Scientist: The target is an Asp23/Gls24 family envelope stress response protein from Actinomycetes, possibly a single domain of it. The site spans a helix, neighbouring strands and their loops. The binder is a nanobody, numbered sequentially along its chain.

The target sequence is MSSDEAPDQAEAVATAVLAVPGVHSLHAGLLGEAATYLPGRRVNGVRLGADDCEVHVVLAWDVPVLETADRVRVAVEPLVAGPVHVTVEDLAPQADQP

The starting nanobody is EVQLVESGGGLVQPGGSLRLSCAASGFTISSSIMAWFRQAPGKEREGVSGIRVSDGRTYYADSVKGRFTISSDNAKNTVYLQMNSLRPEDTAVYYCARFVSRRYSPGSTDDGYYWGKGTLVTVSS

Colleague: Every structure and binding outcome here is computed, and none is measured. Initially, the binder's CDR3 lies along the target strand around Val88 and reaches the helix, while CDR2 meets target Trp61 and Asp90. All edits are to the binder.

Scientist: The first step is Ser105 to Thr with Asp111 to Ser, both in CDR3. How does it stack up against the starting design?

Colleague: Behind it in predicted binding. Ser105 hydrogen-bonds to target His85, which threonine only brushes, perhaps hindered by its extra methyl. Position 111 also loses its faint contact with target Val65 and Leu66.

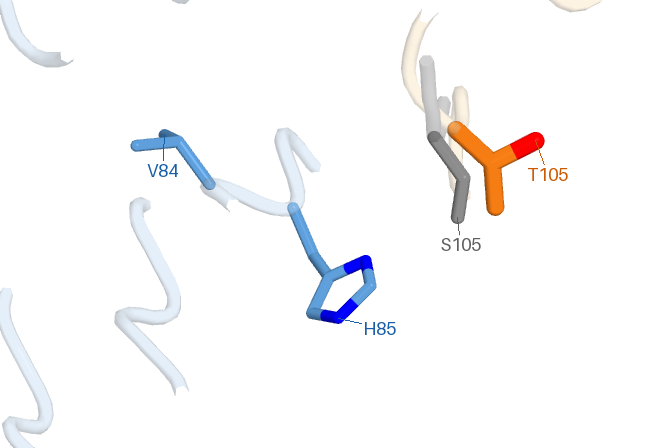
Ser105 to Thr beside Val84 and His85, with the old side chain gray, the new one orange and target residues blue. Dashes in these pictures mark polar contacts in a single prediction; only those that persist from model to model count as bonds in the text.

Scientist: Gain, loss or no change from Arg57 to His in CDR2 with Asp111 to Leu?

Colleague: A large predicted loss, with no reliable placement of the binder. Arg57 only grazes target Pro93 and Asp111 is similarly peripheral, so their contacts don't explain it.

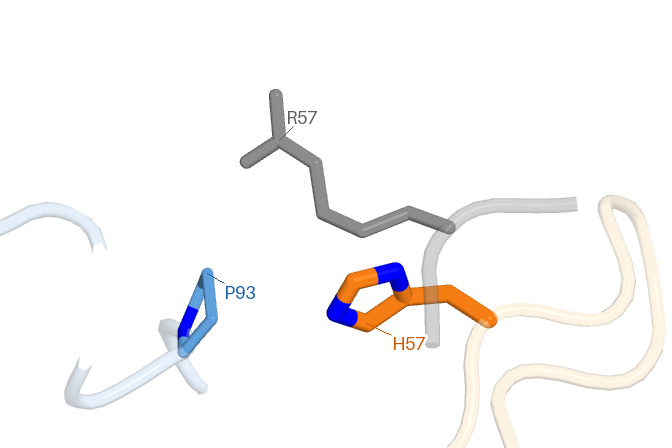
Arg57 to His near target Pro93.

Scientist: With Gly50 to Tyr in CDR2 and Arg103 to Leu in CDR3, does the binder hold on more tightly?

Colleague: Seemingly not; its modelled grip loosens. Where glycine hardly reaches target Trp61, tyrosine rests against Trp61 and Leu91 and hydrogen-bonds to the Leu91 backbone. Leu103 keeps arginine's contact with target His85. Contacts alone don't account for this, though removing a positive charge near acidic target residues may cost something.

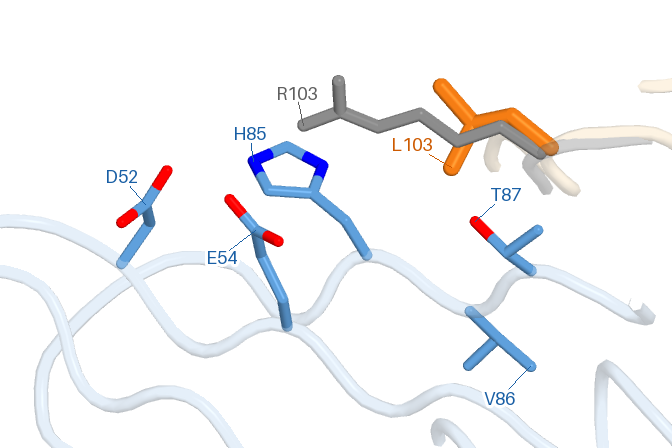
Arg103 to Leu near target Asp52, Glu54, His85 and Thr87.

Scientist: Should I expect Tyr59 to Asn in CDR2 with Asp110 to Glu in CDR3 to leave binding intact, or change it?

Colleague: Expect a change for the better, and both edits carry forward. Asn59 keeps tyrosine's contact with target Trp61 and trades Pro93 for Gln94, hydrogen-bonding to its backbone. That bond may help, though Glu110, which skims target Leu66 as aspartate does, could also contribute.

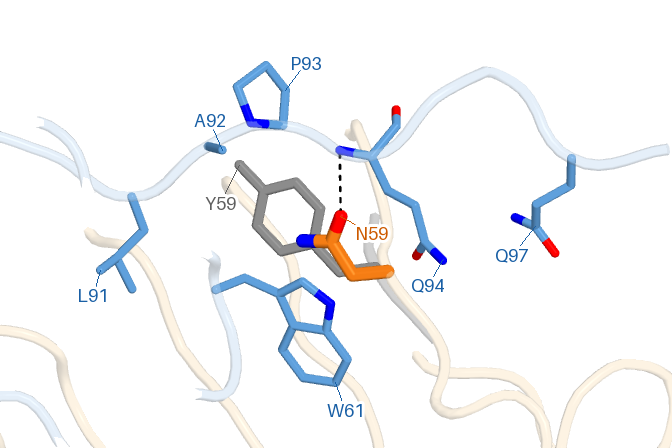
Tyr59 to Asn near target Trp61, Pro93 and Gln94.

Scientist: If Tyr104 to Phe and Asp111 to Tyr went into CDR3, would the complex be more or less stable?

Colleague: Far less stable, by prediction, and no trustworthy arrangement emerges. Tyr104 nestles among target Val65, Leu66, Ala69 and Val88 and pairs backbones with Val86, whereas Asp111 has no lasting contact. Either the missing hydroxyl or the new bulk at 111 could be responsible.

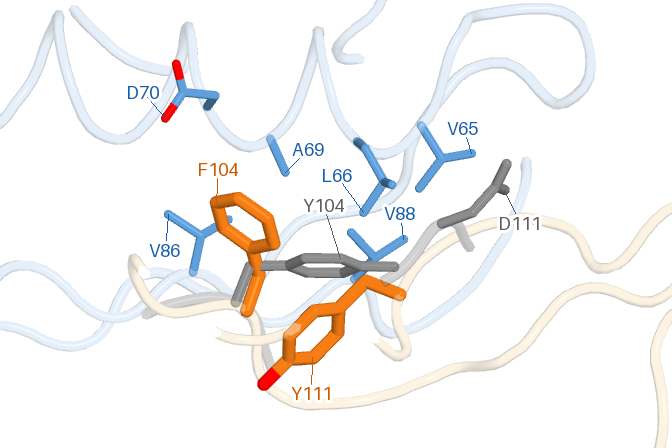
Tyr104 to Phe and Asp111 to Tyr near target Val65, Leu66, Ala69 and Val88.

Scientist: Does Asn59 to Phe with Arg103 to Asn retain, exceed or fall short of the running best's binding?

Colleague: It is predicted to fall short. Phe59 gives up the bond to target Gln94 and lies against Trp61, Ala92 and Pro93. Asn103 leaves target His85 to hydrogen-bond with Thr87. Position 103 again loses its charge, a possible cause.

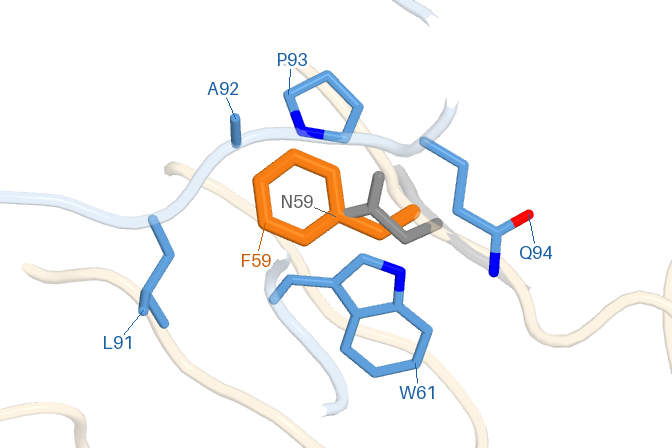
Asn59 to Phe near target Trp61, Ala92, Pro93 and Gln94.

Scientist: Where does Ile33 to Leu in CDR1 with Ser101 to Thr in CDR3 stand against the running best?

Colleague: Behind it, as modelled. Leucine keeps isoleucine's contact with target Leu91. Thr101 still touches target Glu89, but its hydrogen bond moves from the Val88 backbone to that of Glu89, which may suit the loop less well.

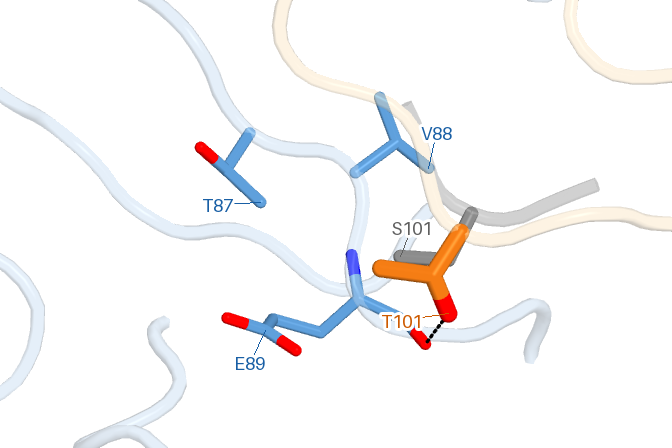
Ser101 to Thr beside target Thr87, Val88 and Glu89.

Scientist: Gain, loss or no change from Gly50 to Leu with Ser101 to Phe?

Colleague: A predicted loss. Leu50 reaches target Trp61 and Leu91, while Phe101 touches Val88 but cannot make serine's hydrogen bond. The binder shifts: its Arg57 gains a bond to target Leu91 and its Tyr104 one to Asp70, but its Ile33 and Arg52 lose their links to Leu91, and its Asn59 the bond to Gln94. The added bulk seems to displace existing contacts.

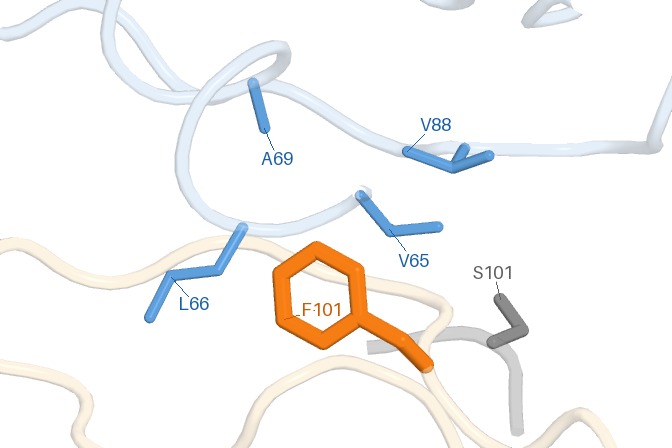
Ser101 to Phe near target Val65, Leu66, Ala69 and Val88, with the old binder laid onto the new pose.

Scientist: Do Pro106 to Ala and Tyr113 to Phe, both in CDR3, tighten the hold?

Colleague: Seemingly yes, in the predictions, and both join the running best. Ala106 stays against target Arg73 but leaves Pro83. Phe113 keeps target Val65 and Leu91 while dropping tyrosine's bond to the Trp61 backbone. Fewer contacts don't explain a gain; perhaps alanine frees the loop, or phenylalanine suits those nonpolar neighbours.

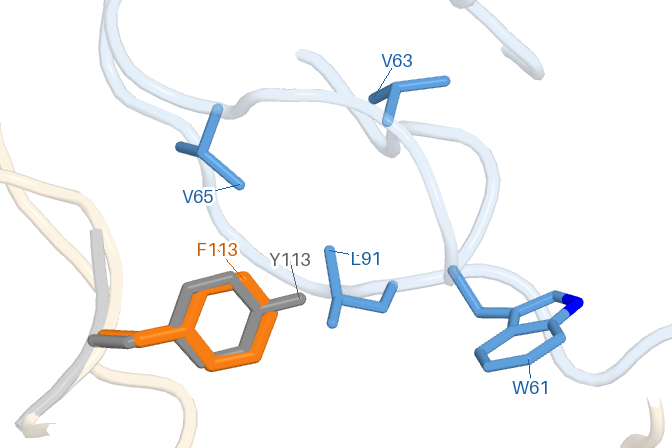
Tyr113 to Phe near target Trp61, Val65 and Leu91.

Scientist: Would Arg57 to Lys with Asn59 to Phe leave binding intact, or change it?

Colleague: The expected change is for the better, so both are kept. Lys57 settles against target Pro93, which arginine only grazes. Phe59 again exchanges the Gln94 bond for the nonpolar surface of target Trp61, Ala92 and Pro93. Its earlier setback may therefore reflect Asn103, although the background differs too.

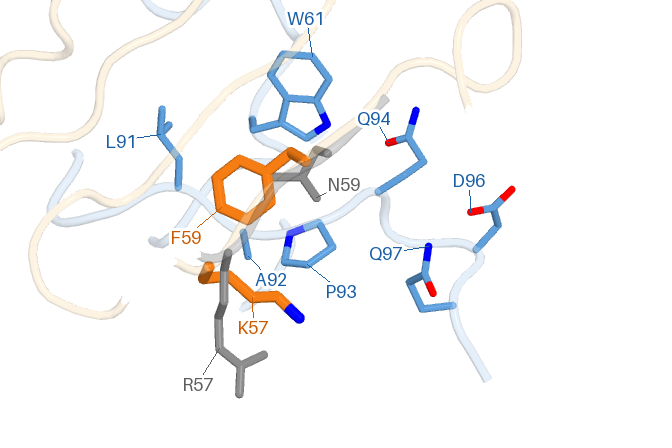
Asn59 to Phe and Arg57 to Lys near target Trp61, Ala92, Pro93 and Gln94.

Scientist: With Tyr104 to Thr and Ser105 to Gln, is the complex more or less stable?

Colleague: Much less stable, as computed. Thr104 keeps target Ala69 and the Val86 pairing, and adds hydrogen bonds to Arg73 and Val86, but abandons Val65, Leu66 and Val88. Gln105 loses the bond to target His85 and merely brushes Arg73. The new polar bonds apparently cannot replace the ring and the serine.

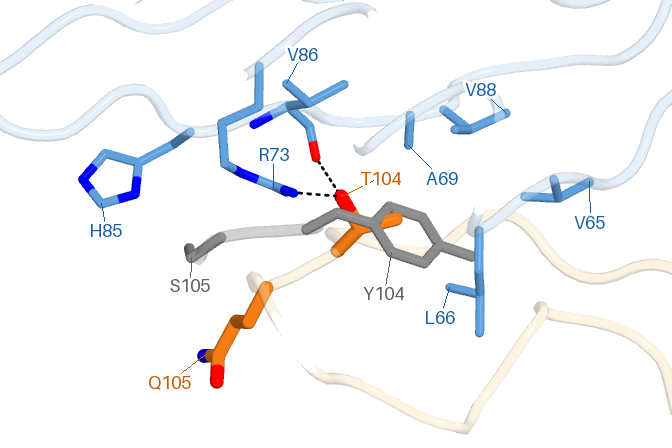
Tyr104 to Thr and Ser105 to Gln near target Val65, Leu66, Arg73, His85 and Val88.

Scientist: Does Ile33 to Leu with Phe99 to Asn, in CDR3, match, exceed or fall short of the running best?

Colleague: It falls far short in the predictions, which find no convincing complex. Phe99 covers target Val88 through Leu91, and Ile33 also touches Leu91. Leu33 keeps that contact in an earlier step, so replacing the broad ring with a small polar group is the likelier cause.

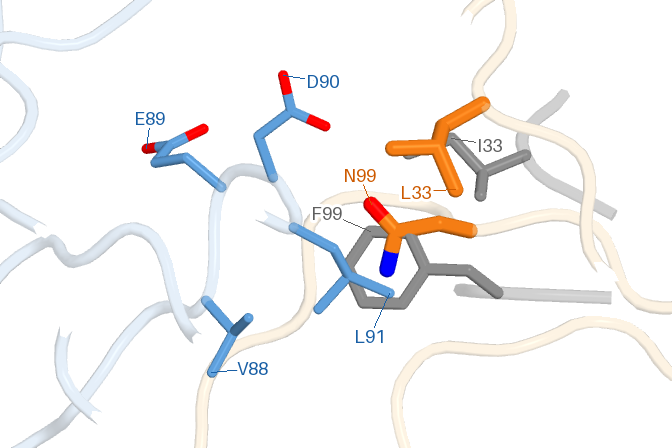
Phe99 to Asn and Ile33 to Leu near target Val88, Glu89, Asp90 and Leu91.

Scientist: How does Arg102 to Pro with Ala106 to Gln, both in CDR3, compare with the running best?

Colleague: It trails in predicted binding. Pro102 keeps the backbone bond to target Val88 and also leans against it, and Gln106 still meets Arg73. However, binder Phe99 loses target Glu89, and binder Ser101's bond slips from Val88 to Glu89. Proline's rigidity may distort the loop.

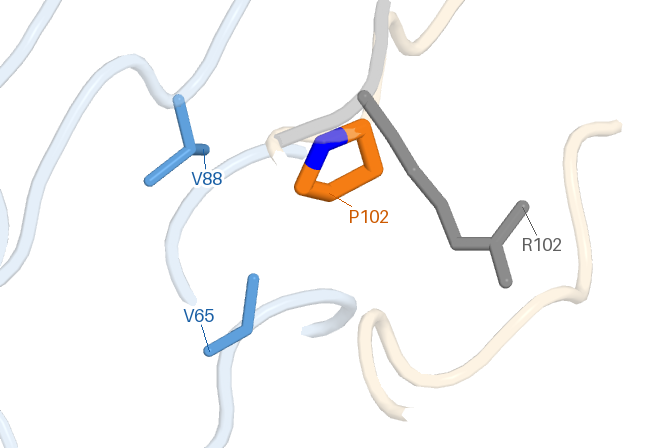
Arg102 to Pro near target Val65 and Val88.

Scientist: Gain, loss or no change from Phe59 to Leu with Phe113 to Tyr?

Colleague: A large computed loss. Leu59 keeps target Trp61 and Pro93 but misses Ala92. Tyr113 touches target Leu91 just as phenylalanine does, and binder Arg103 even gains a salt bridge to target Asp52. These modest differences leave the size of the loss unexplained.

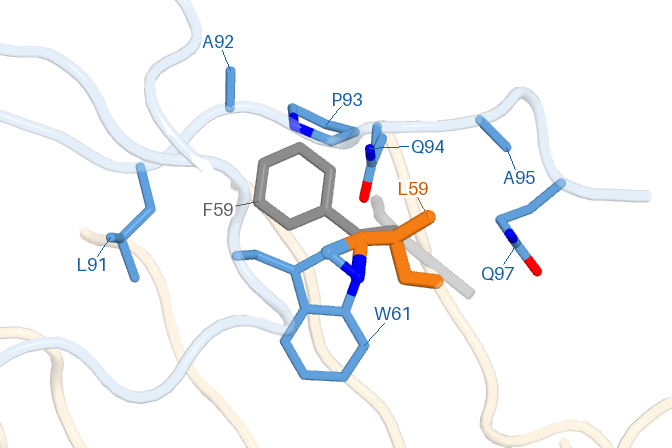
Phe59 to Leu near target Trp61, Ala92 and Pro93.

Scientist: Does Gly50 to Arg with Phe113 to Leu give a tighter hold?

Colleague: Seemingly not; the predicted grip weakens. Arg50 reaches target Trp61, forms a salt bridge with Asp90 and bonds to the Leu91 backbone, while Leu113 scarcely reaches Leu91. The binder shifts, its framework meeting target Trp61 and Asp62. Its Ile33 moves from target Leu91 to Asp90, its Arg52 loses the Leu91 bond and its Phe99 loses Glu89. Crowding at 50 is again plausible.

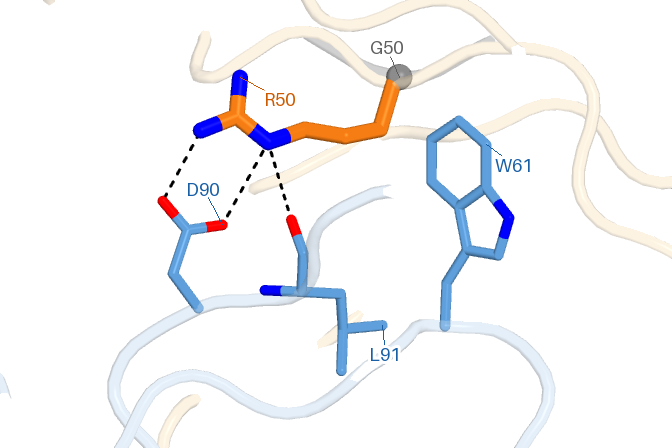
Gly50 to Arg near target Trp61, Asp90 and Leu91, with the old binder laid onto the new pose.

Scientist: Should I expect Ala106 to Pro with Glu110 to Asp to alter binding?

Colleague: Yes, expect it to get much worse. Position 106 still touches target Arg73, and 110 still skims Leu66, but binder Ser105 loses its bond to target His85. A change in loop shape could be responsible.

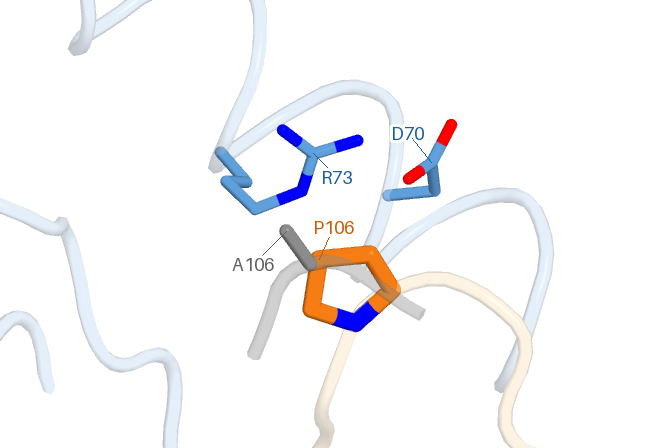
Ala106 to Pro near target Asp70 and Arg73.

Scientist: Would Phe59 to Tyr with Ala106 to Pro make the complex more or less stable?

Colleague: Less stable, as modelled. Tyr59 keeps target Trp61 and Pro93 but loses Ala92, and Pro106 adds target Pro83 alongside Arg73. Both returns to proline lose ground, which hints at a preference for alanine without isolating it.

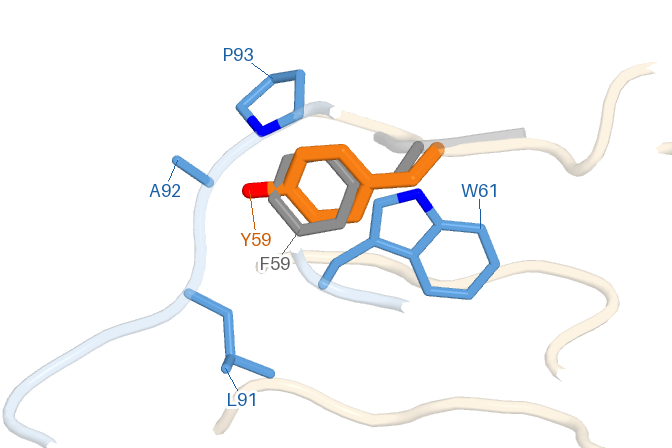
Phe59 to Tyr near target Trp61, Ala92 and Pro93.

Scientist: Which design is best overall?

Colleague: The one carrying Lys57, Phe59, Ala106, Glu110 and Phe113. Its predicted binding is far better than the start's, with a confidently modelled interface.

Its sequence is EVQLVESGGGLVQPGGSLRLSCAASGFTISSSIMAWFRQAPGKEREGVSGIRVSDGKTFYADSVKGRFTISSDNAKNTVYLQMNSLRPEDTAVYYCARFVSRRYSAGSTEDGFYWGKGTLVTVSS

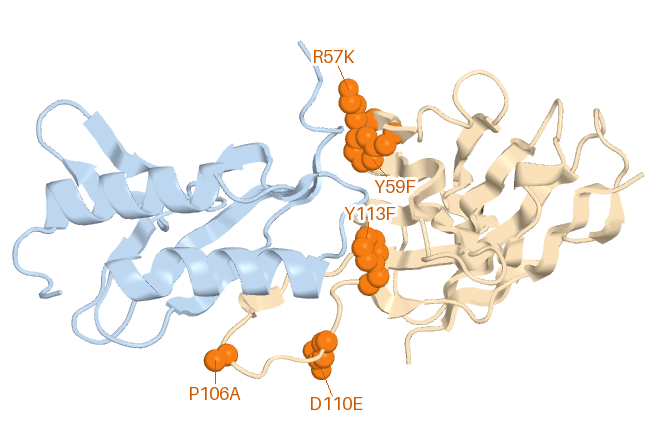
The final complex, with the target pale blue, the binder pale orange and side chains that differ from the start as orange spheres.

Scientist: What does this target want from a binder?

Colleague: The predictions favor aromatic rings on its nonpolar patches: binder Tyr104 between the helix and target Val88, Phe99 across Val88 to Leu91, and Phe59 over Trp61, Ala92 and Pro93. Binder Ile33 and Phe113 cover target Leu91, and Lys57 meets Pro93.

They also favor CDR3 backbone pairing with target Val86 and Val88, flanked by small hydrogen-bonding serines at binder positions 101 and 105. Positive charges suit the acidic residues, with binder Arg52 bridging to target Asp90 and Arg103 to Glu54. Ala106 and Glu110 are worth keeping.

Every edit comes paired, so individual preferences remain inferences. Still, the predictions argue against bulk at binder position 50, proline at 102 or 106, replacing Asp111, and swapping the rings at 99 or 104 for small polar side chains.